# Shaping an antibody interface against ribosomal protein uS8

A protein surface that mixes exposed hydrocarbon with charged side chains and open backbone sets its partner a chemical problem: how to cover the nonpolar patches without leaving polar groups buried and unpaired. Here the surface belongs to small ribosomal subunit protein uS8 from Candidatus Roizmanbacteria, and the partner is an antibody Fv. All structures and binding effects below are computed, and experiments might show otherwise.

Target sequence: MEKLPNVPQIKHKNMYTIGDLMIRLKNGYMSRKPSVECLYSNFSLALLDKLRQLEYIQSYSVGDDARKTITVELRYNDGRPAITGLKIFSKPGQRRYTSAKKLRPVLSNLGHAILSSPLGLITNHEARKKHVGGEFLFEIW

Starting Fv: VH: QVQLVQSGAEVKKPGASVKVSCKAFGYTFTDYLIHWVRQAPGQGLEWVGWIYPASGYTNYAQKFQGRVTMTRDTSISTAYMELSRLRSDDTAVYYCARSNVYTYPLDIWGQGTMVTVSS VL: DIQMTQSPSSVSASVGDRVTIACRASESVGVQLNWYQQRPGKAPQLLIYAAKLLQSGVPSRFSGSGSGTDFTLTINSLQPEDFATYYCQQGYDPSVTFGGGTKLEIK

This is the structural model for those sequences.
């Protein structure tokens, strides 16, 4: 059993937010939608910015109204969805943690693992480079 | 009311150390980062580093690595910054400020602590 | 470290004017750019986060825009209380950095 590390942990509310957002992305891509919506949170913003940086989404924008609904523009490469697979690891009731040394490539470096760490949301590559472990959230490819 | 209250002004001689405290009120201390930011007279803001109170993990600006130590006492919701081997160009107002752990907007600031280093 | 460059370093304007302040990052920070106001003798205060979102209690005459490397703070209909120094700050890298500041003087 992995120990709880001395790093920022995803709050129970944020774990539901992760699941909801990733399901919306998966379903949006499966239905070939141009965009999906999700609710604003500090965590959602950071996660979407990471996904955009890694080119799993085209862009996102925060609405100007009181709800701050985020619209996520989905990315298609020659008609192919930018996200083809997703596996959630850390869940409410069963949190998953890892060290930098235990991380391995996702699909021979074609995919990514996303962790919550003292340095924010980071990929498996960033975690190994900076020698920082954390809560293992999901793999995406 | 969410606020950060800092310890009082300090006058130090070169070569000494200073330890500034920052007490948090009105929120869950362990949920947010505490940053330290300094400002020399007439100058801009300079980030010193942050501490994550839940774990004690720290991230320091490279300029201060080796001279700064950030600590906390979660039982009294207080963060500390200690700067050693002081020199005259360390004279500044030192602020603590909090941010969330993901995107780092500094939404609550302490009142500042003037640290004067003179012979 | 991500370097933040502000321009201009100072500006003088009259009450009622529109003022624009620029901030440039040395590499992309997405939308994770924050703006602060610091009145003389006071601690800074957060004005805008995520490039364009107003912090609670901030008047609507303040607005922000930009993404990536180029960002702008705009103050519409300048008021006497807006006499202050303004700073940008990137929140993309956990080692945050500030711009050099823009001093706004009211005539």
């Amino acid at each position: 059993m992995e120990k709880l590390p001395n790093v920022p942990q995803i709050k129970h509310k944020n774990m539901y937010t992760i699941g909801d957002l990733m399901i919306r992305l998966k379903n949006g891509y499966m239905s070939r939608k141009p965009s999906v919506e999700c609710l604003y949170s500090n965590f959602s913003l950071a996660l979407l910015d990471k996904l955009r940086q890694l080119e799993y989404i085209q862009s996102y924008s925060v609405g100007d109204d009181a709800r701050k609904t985020i619209t996520v523009e989905l990315r298609y490469n020659d008609g192919r969805p930018a996200i083809t697979g997703l596996k959630i690891f850390s869940k409410p009731g069963q949190r998953r943690y890892t060290s930098a040394k235990k991380l391995r490539p996702v699909l021979s470096n074609l995919g990514h693992a996303i962790l919550s760490s003292p340095l924010g949301l980071i990929t498996n590559h960033e975690a190994r480079k900076k020698h920082v472990g954390g809560e293992f959230l999901f793999e995406i490819w | 009311q969410v606020q950060l209250v800092q310890s009082g002004a300090e006058v130090k001689k070169p070569g000494a150390s200073v330890k500034v405290s920052c007490k948090a009120f009105g929120y869950t201390f362990t949920d947010y980062l505490i940053h330290w930011v300094r400002q020399a007279p007439g100058q801009g803001l300079e980030w010193v580093g942050w501490i994550y109170p839940a774990s004690g993990y720290t991230n320091y600006a490279q300029k201060f690595q080796g001279r700064v130590t950030m600590t906390r006492d979660t039982s009294i919701s207080t963060a500390y910054m200690e700067l050693s081997r002081l020199r005259s160009d360390d004279t500044a107002v030192y602020y603590c400020a909090r941010s969330n752990v993901y995107t780092y907007p500094l939404d609550i600031w302490g009142q500042g602590t003037m640290v004067t280093v003179s012979s | 470290d991500i370097q933040m460059t502000q321009s201009p370093s100072s500006v003088s304007a009259s009450v009622g004017d529109r003022v624009t302040i620029a901030c440039r990052a040395s590499e992309s920070v997405g939308v994770q750019l924050n703006w602060y106001q610091q009145r003389p003798g006071k601690a800074p205060q957060l004005l805008i986060y995520a490039a364009k979102l107003l912090q609670s209690g901030v008047p609507s005459r303040f607005s922000g825009s930009g993404s990536g490397t180029d960002f702008t703070l705009t103050i519409n209909s300048l008021q006497p209380e807006d006499f202050a120094t303004y700073y940008c700050q990137q929140g993309y890298d956990p080692s945050v950095t500030f711009g050099g500041g823009t001093k706004l003087e009211i005539k």

Numbering runs sequentially along each chain, and binder residues carry the prefix VH or VL. In the starting model, VH covers the target's N6 to K11 loop and reaches N42, F43, P118 and L121. VL meets target Y40, the helix from L45 to Q53, the stretch from Y60 to K68, and L119. Each step makes one or two replacements in the parent sequence, meaning the best design so far, and is judged against it.

## CDR-H3 and the CDR1 loops

Step 1 makes the replacement VH P105E in CDR-H3, where the proline has no steady contact with the target. The predicted binding outlook is positive, and the variant becomes the parent sequence. The glutamate makes no lasting contact either, but VH Y102 gains a hydrogen bond to target S116, while VH W50 loses touch with target P118. Removing proline's backbone constraint may let the loop settle differently.

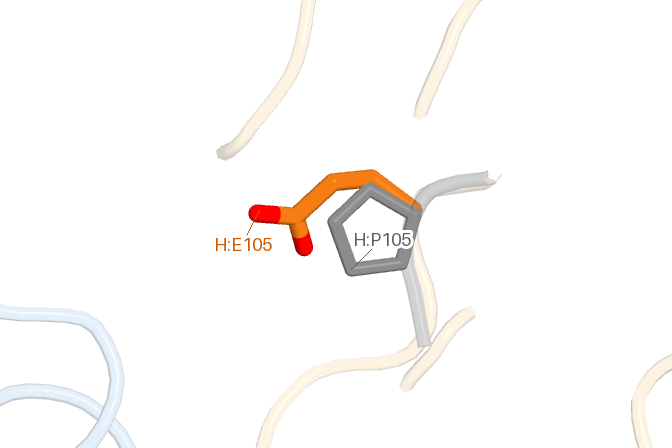
VH P105E has no target residue near enough to draw; close-ups show the old side chain in gray, the new one in orange and target residues in blue. Throughout, dashed lines are the polar contacts of just the one model drawn; some don't hold up in repeat predictions, and the text doesn't count them.

Step 2 combines VH D31E with VL V29I. The CDR-H1 aspartate forms a salt bridge with target K11, whereas the CDR-L1 valine has no regular partner on the target. Under this pair, predicted affinity goes up, and both replacements are carried forward. The glutamate keeps the salt bridge, and the isoleucine stays out of steady contact. Elsewhere, VH W50 regains target P118, VL A50 meets target Y40, and VL Q32 loses its hydrogen bond to target D49. A longer acid or better internal packing could be responsible, but the two cannot be separated.

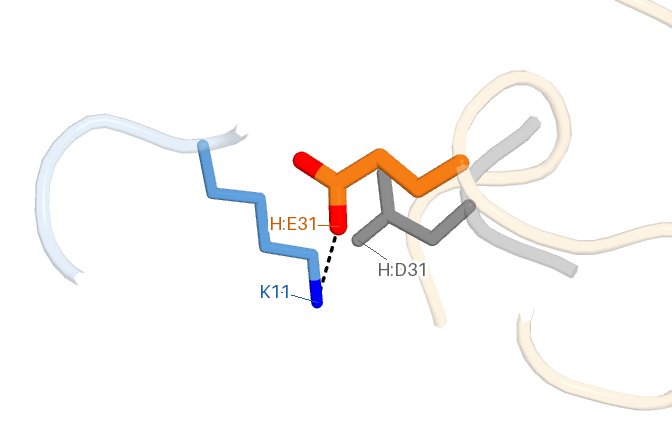
VH D31E is shown with target K11.

## The aromatic residues of CDR-H2 and CDR-H3

Step 3, VH Y57F, removes the hydroxyl from a CDR-H2 ring that rests on target P118 and L119. Carrying it, the Fv is predicted to bind about as well as the parent sequence, which stays in place. Phenylalanine keeps those contacts and also reaches target V132. The hydroxyl seems to add little on this nonpolar patch.

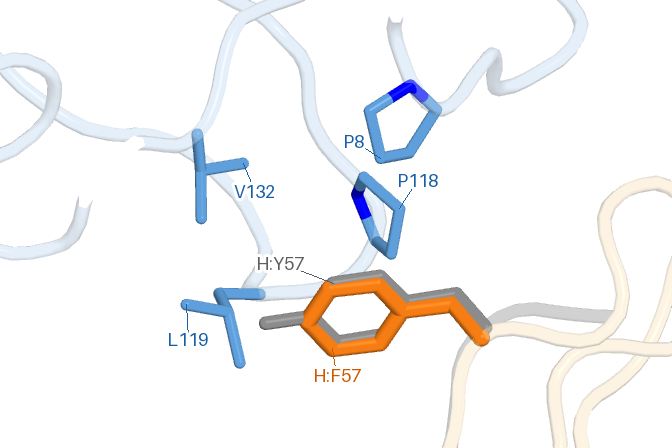
VH Y57F is shown with target P8, P118, L119 and V132.

Step 4 pairs VH Y102F with VH T103V in CDR-H3. The tyrosine lies against target F43, A46 and L121 and hydrogen bonds to S116, while the threonine touches target N42. The computed outcome is a large loss of binding, and the pair is discarded. The variant cannot be placed reliably on the target, so its contacts are unknown. Each replacement removes a hydroxyl while roughly preserving shape, which suggests that at least one of these polar groups matters.

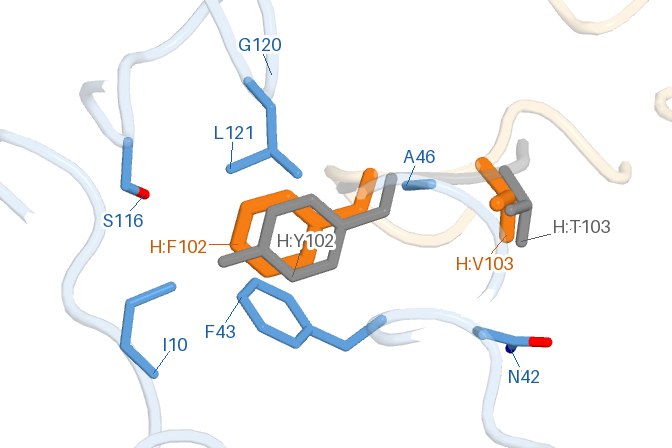
VH Y102F and T103V are shown among target residues including N42, F43, S116 and L121.

## CDR-L2 and the adjoining framework

Step 5, VL L53A, shortens a CDR-L2 leucine that sits against target Y40 and V62. The predicted outlook for binding is strongly negative, and leucine stays. No dependable bound arrangement emerges. A methyl group probably cannot fill the space between the target's ring and valine, leaving their nonpolar surfaces poorly covered.

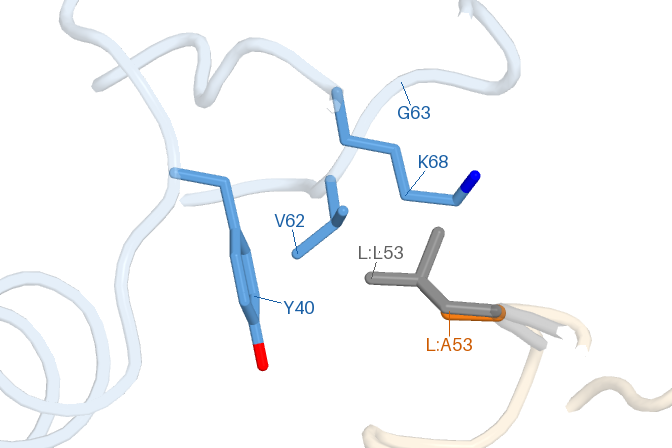
VL L53A is shown with target Y40, V62, G63 and K68.

Step 6 introduces VL Y49L at a nearby framework position, where tyrosine leans on target Y40 and hydrogen bonds to target K68. Modelled affinity holds steady, and the parent sequence is unchanged. Leucine only grazes Y40 and cannot form the hydrogen bond. Contacts that look useful in a structure may thus contribute little, perhaps because water serves an exposed lysine equally well.

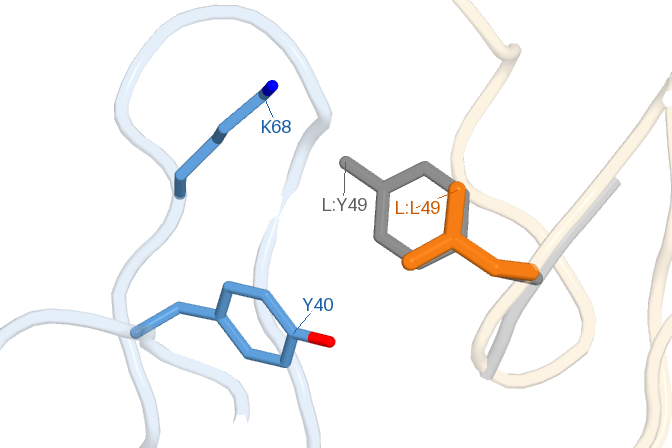
VL Y49L is shown with target Y40 and K68.

## Small polar residues facing target N6 and N42

Step 7 joins VH S55N to VH T103S. The CDR-H2 serine touches target N6 and hydrogen bonds to its backbone, and the threonine contacts target N42. With both replacements, the Fv is expected to be a much weaker binder than the parent sequence, so neither is kept. The model yields no trustworthy placement. Asparagine might crowd the target loop, or serine might lack the support of threonine's methyl group; this step cannot tell which.

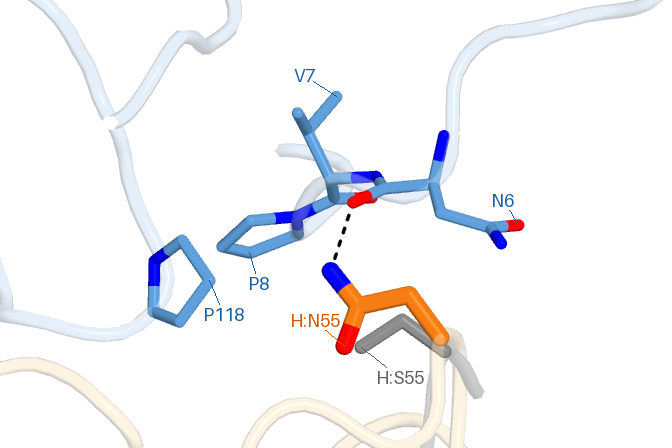
VH S55N is shown with target N6, V7, P8 and P118.

Step 8 makes VH N100T and VH T103V, altering two CDR-H3 residues that both rest against target N42. The result is a predicted loss of binding, and the parent sequence stands. The new threonine scarcely reaches N42, although the valine maintains contact. VL Q32 recovers its hydrogen bond to target D49, but VH S55 loses its bond to target N6, VH W50 leaves target P118, and VL V31 leaves target L45. A poorer fit around the target's asparagine may shift the whole interface, though neither replacement can be blamed alone.

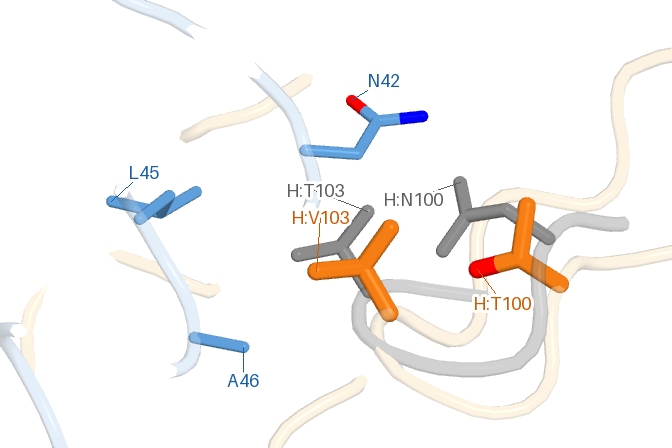
VH N100T and T103V are shown with target N42, L45 and A46.

## Around the target's S116 to L121 segment

Step 9, VL P94T, changes a CDR-L3 proline that touches target L119. The computed binding outlook is negative, and proline is retained. Threonine still touches L119, so the contacts do not explain the loss. Proline may help by holding its loop in shape.

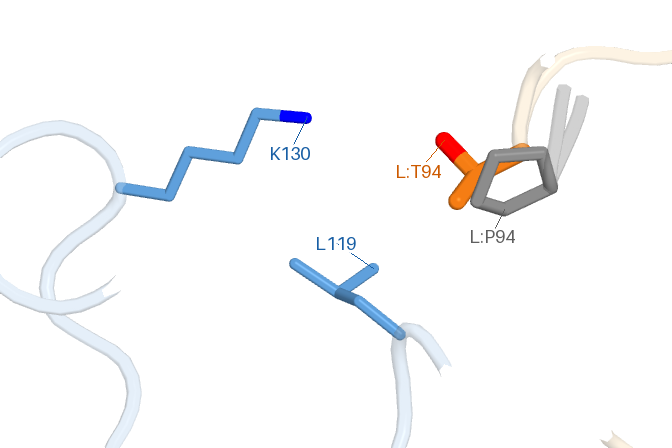
VL P94T is shown with target L119 and K130.

Step 10, VH Y102W, enlarges the ring that contacts target F43, A46 and L121 and hydrogen bonds to S116. Predicted affinity goes down, and tyrosine stays. Tryptophan spreads over target I10, N42, F43, G120 and L121 but makes no bond to S116. VL gains contacts with target L45 and D49, while VH S55 loses its hydrogen bond to target N6. Broader contact apparently does not make up for a well-placed hydroxyl, a reading consistent with step 4.

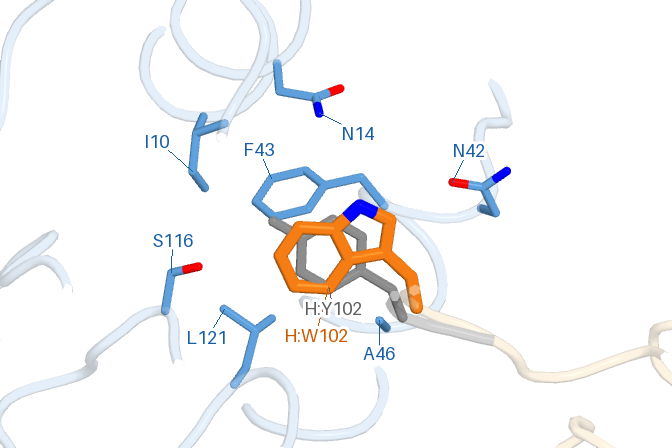
VH Y102W is shown among target residues including I10, F43, S116 and L121.

Step 11 combines the same VH Y102W with VH E31Q, which neutralizes the salt-bridge partner of target K11. Carrying both, the Fv is predicted to bind far more weakly than the parent sequence, and they are dropped. Tryptophan makes the same contacts as before, glutamine merely brushes K11, and VH W50 slips from target P118. Because the loss exceeds that of tryptophan alone, the negative charge at VH 31 probably contributes, at least in this background.

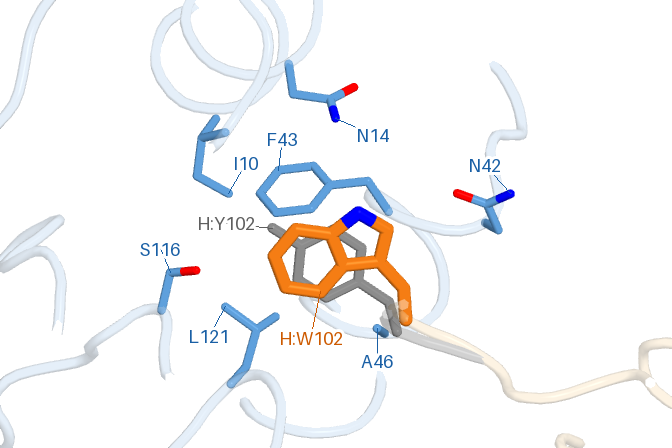
VH Y102W, made here alongside VH E31Q, is shown with target residues including N42, F43, S116 and L121.

Step 12, VH W50H, puts a smaller, more polar ring in place of the CDR-H2 tryptophan lying on target P118 and L119. The modelled outcome is no real change in binding, and the parent sequence keeps tryptophan. Histidine makes only glancing contact with that patch. VL Q32 and VL Y92 gain contacts with target D49, while VH S55 loses its bond to target N6 and VL A50 leaves target Y40. These shifts may cancel, or the large ring may simply be dispensable.

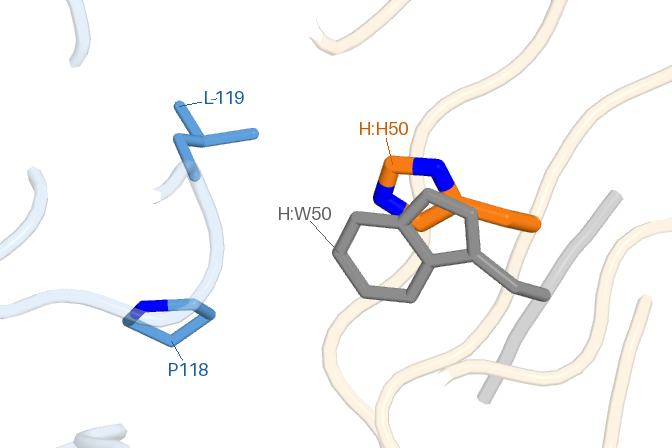
VH W50H is shown with target P118 and L119.

## The VL side of the interface

Step 13 makes VL Q32T and VL L53I. The CDR-L1 glutamine lightly touches target L45 and D49, and the leucine covers target Y40 and V62. The predicted outlook is neutral, so neither is adopted. Threonine skims L45, while isoleucine keeps the leucine's contacts and adds target K68. VL Y92 gains a hydrogen bond to target D49 as VL Y49 loses its own to K68. Set beside the alanine of step 5, this suggests that VL 53 needs hydrophobic bulk but tolerates different branching.

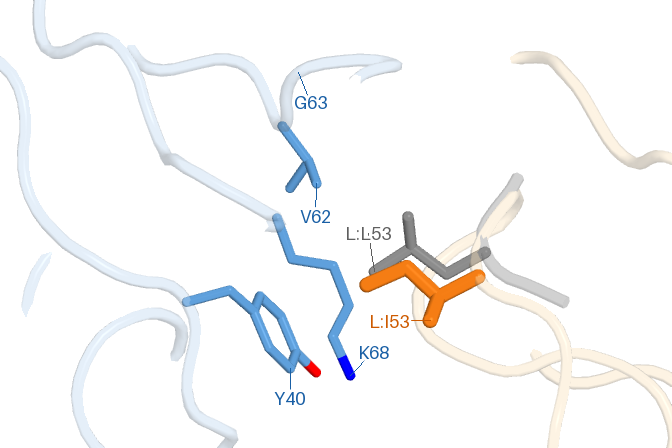
VL L53I is shown with target Y40, V62, G63 and K68.

## VH residues near target P118 and L119

Step 14, VH Y104R, replaces a CDR-H3 tyrosine that only brushes target P118, L119 and G120. Computed affinity rises, and arginine enters the parent sequence. It hydrogen bonds to the backbone of target L119. VH Y102 now also touches target G120 and VH T103 reaches target L45, although VH S55 loses its bond to target N6. No salt bridge appears, so the benefit may come from a flexible donor that reaches the backbone while letting its neighbors sit closer.

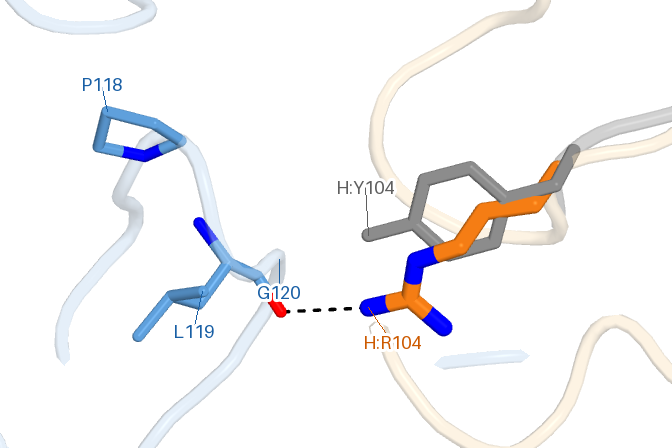
VH Y104R is shown with target P118, L119 and G120.

Step 15, VH Y52H, alters a CDR-H2 ring in contact with target V7, P8 and P118. With histidine, the Fv is expected to bind much like the parent sequence, which remains as it is. The smaller ring keeps P8 and P118 but gives up V7, suggesting that covering the prolines is enough.

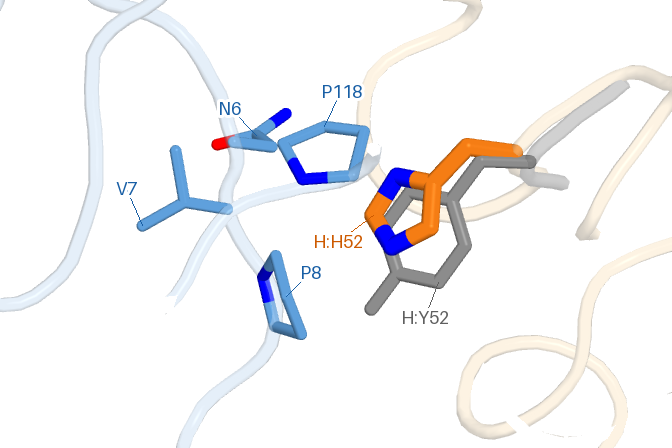
VH Y52H is shown with target N6, V7, P8 and P118.

Step 16 combines VH T103V with the reversion VH R104Y. The threonine touches target N42 and L45, and the arginine bonds to the backbone of target L119. The predicted result is a large loss of binding, and both are rejected. Valine keeps N42 but not L45, and VH N100 loses contact with N42. Tyrosine makes the backbone bond in this model, so that bond alone cannot explain arginine's advantage. The loss appears larger than the gain in step 14, hinting that valine carries a cost of its own.

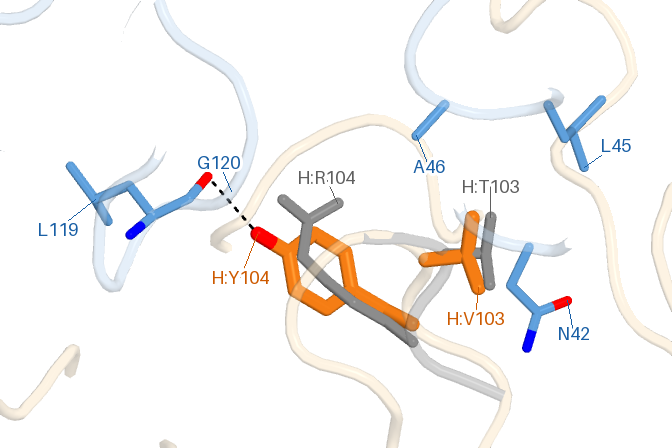
VH T103V and R104Y are shown with target N42, L45, A46, L119 and G120.

## The whole interface

The best design is that of step 14, carrying VH D31E, Y104R and P105E together with VL V29I. It is predicted to bind far better than the starting Fv, and its interface is modelled with confidence.

Final Fv: VH: QVQLVQSGAEVKKPGASVKVSCKAFGYTFTEYLIHWVRQAPGQGLEWVGWIYPASGYTNYAQKFQGRVTMTRDTSISTAYMELSRLRSDDTAVYYCARSNVYTRELDIWGQGTMVTVSS VL: DIQMTQSPSSVSASVGDRVTIACRASESIGVQLNWYQQRPGKAPQLLIYAAKLLQSGVPSRFSGSGSGTDFTLTINSLQPEDFATYYCQQGYDPSVTFGGGTKLEIK

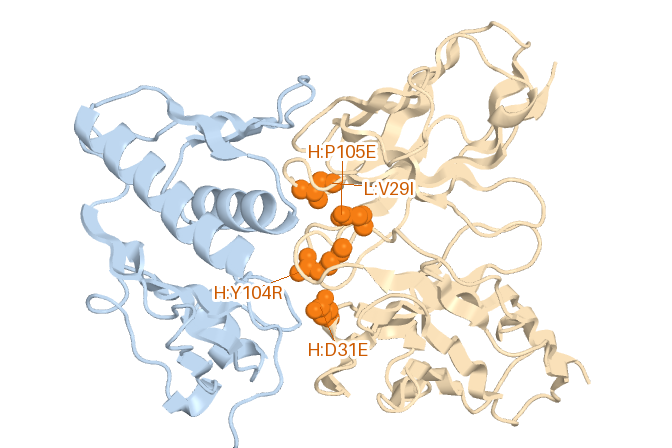
The final complex is shown with the target in pale blue, the binder in pale orange and the side chains that differ from the start as orange spheres.

The predictions favor an interface carried by a few specific side chains. VH 102 does best as tyrosine, with its ring against target F43 and L121 and its hydroxyl at S116. VL 53 calls for a bulky aliphatic residue, leucine or apparently isoleucine, over target Y40 and V62. An acid at VH 31 suits target K11, and arginine is preferred to tyrosine at VH 104, beside target L119. Loop shape seems to count too, with glutamate favored over proline at VH 105 but proline over threonine at VL 94.

The models are more permissive at VH 50, 52 and 57 and at VL 49, where the smaller side chains tried make little difference. They argue against truncating VL 53, enlarging VH 102 or neutralizing VH 31. They also favor keeping the small polar residues VH S55, N100 and T103 opposite target N6 and N42, although that evidence comes only from paired replacements.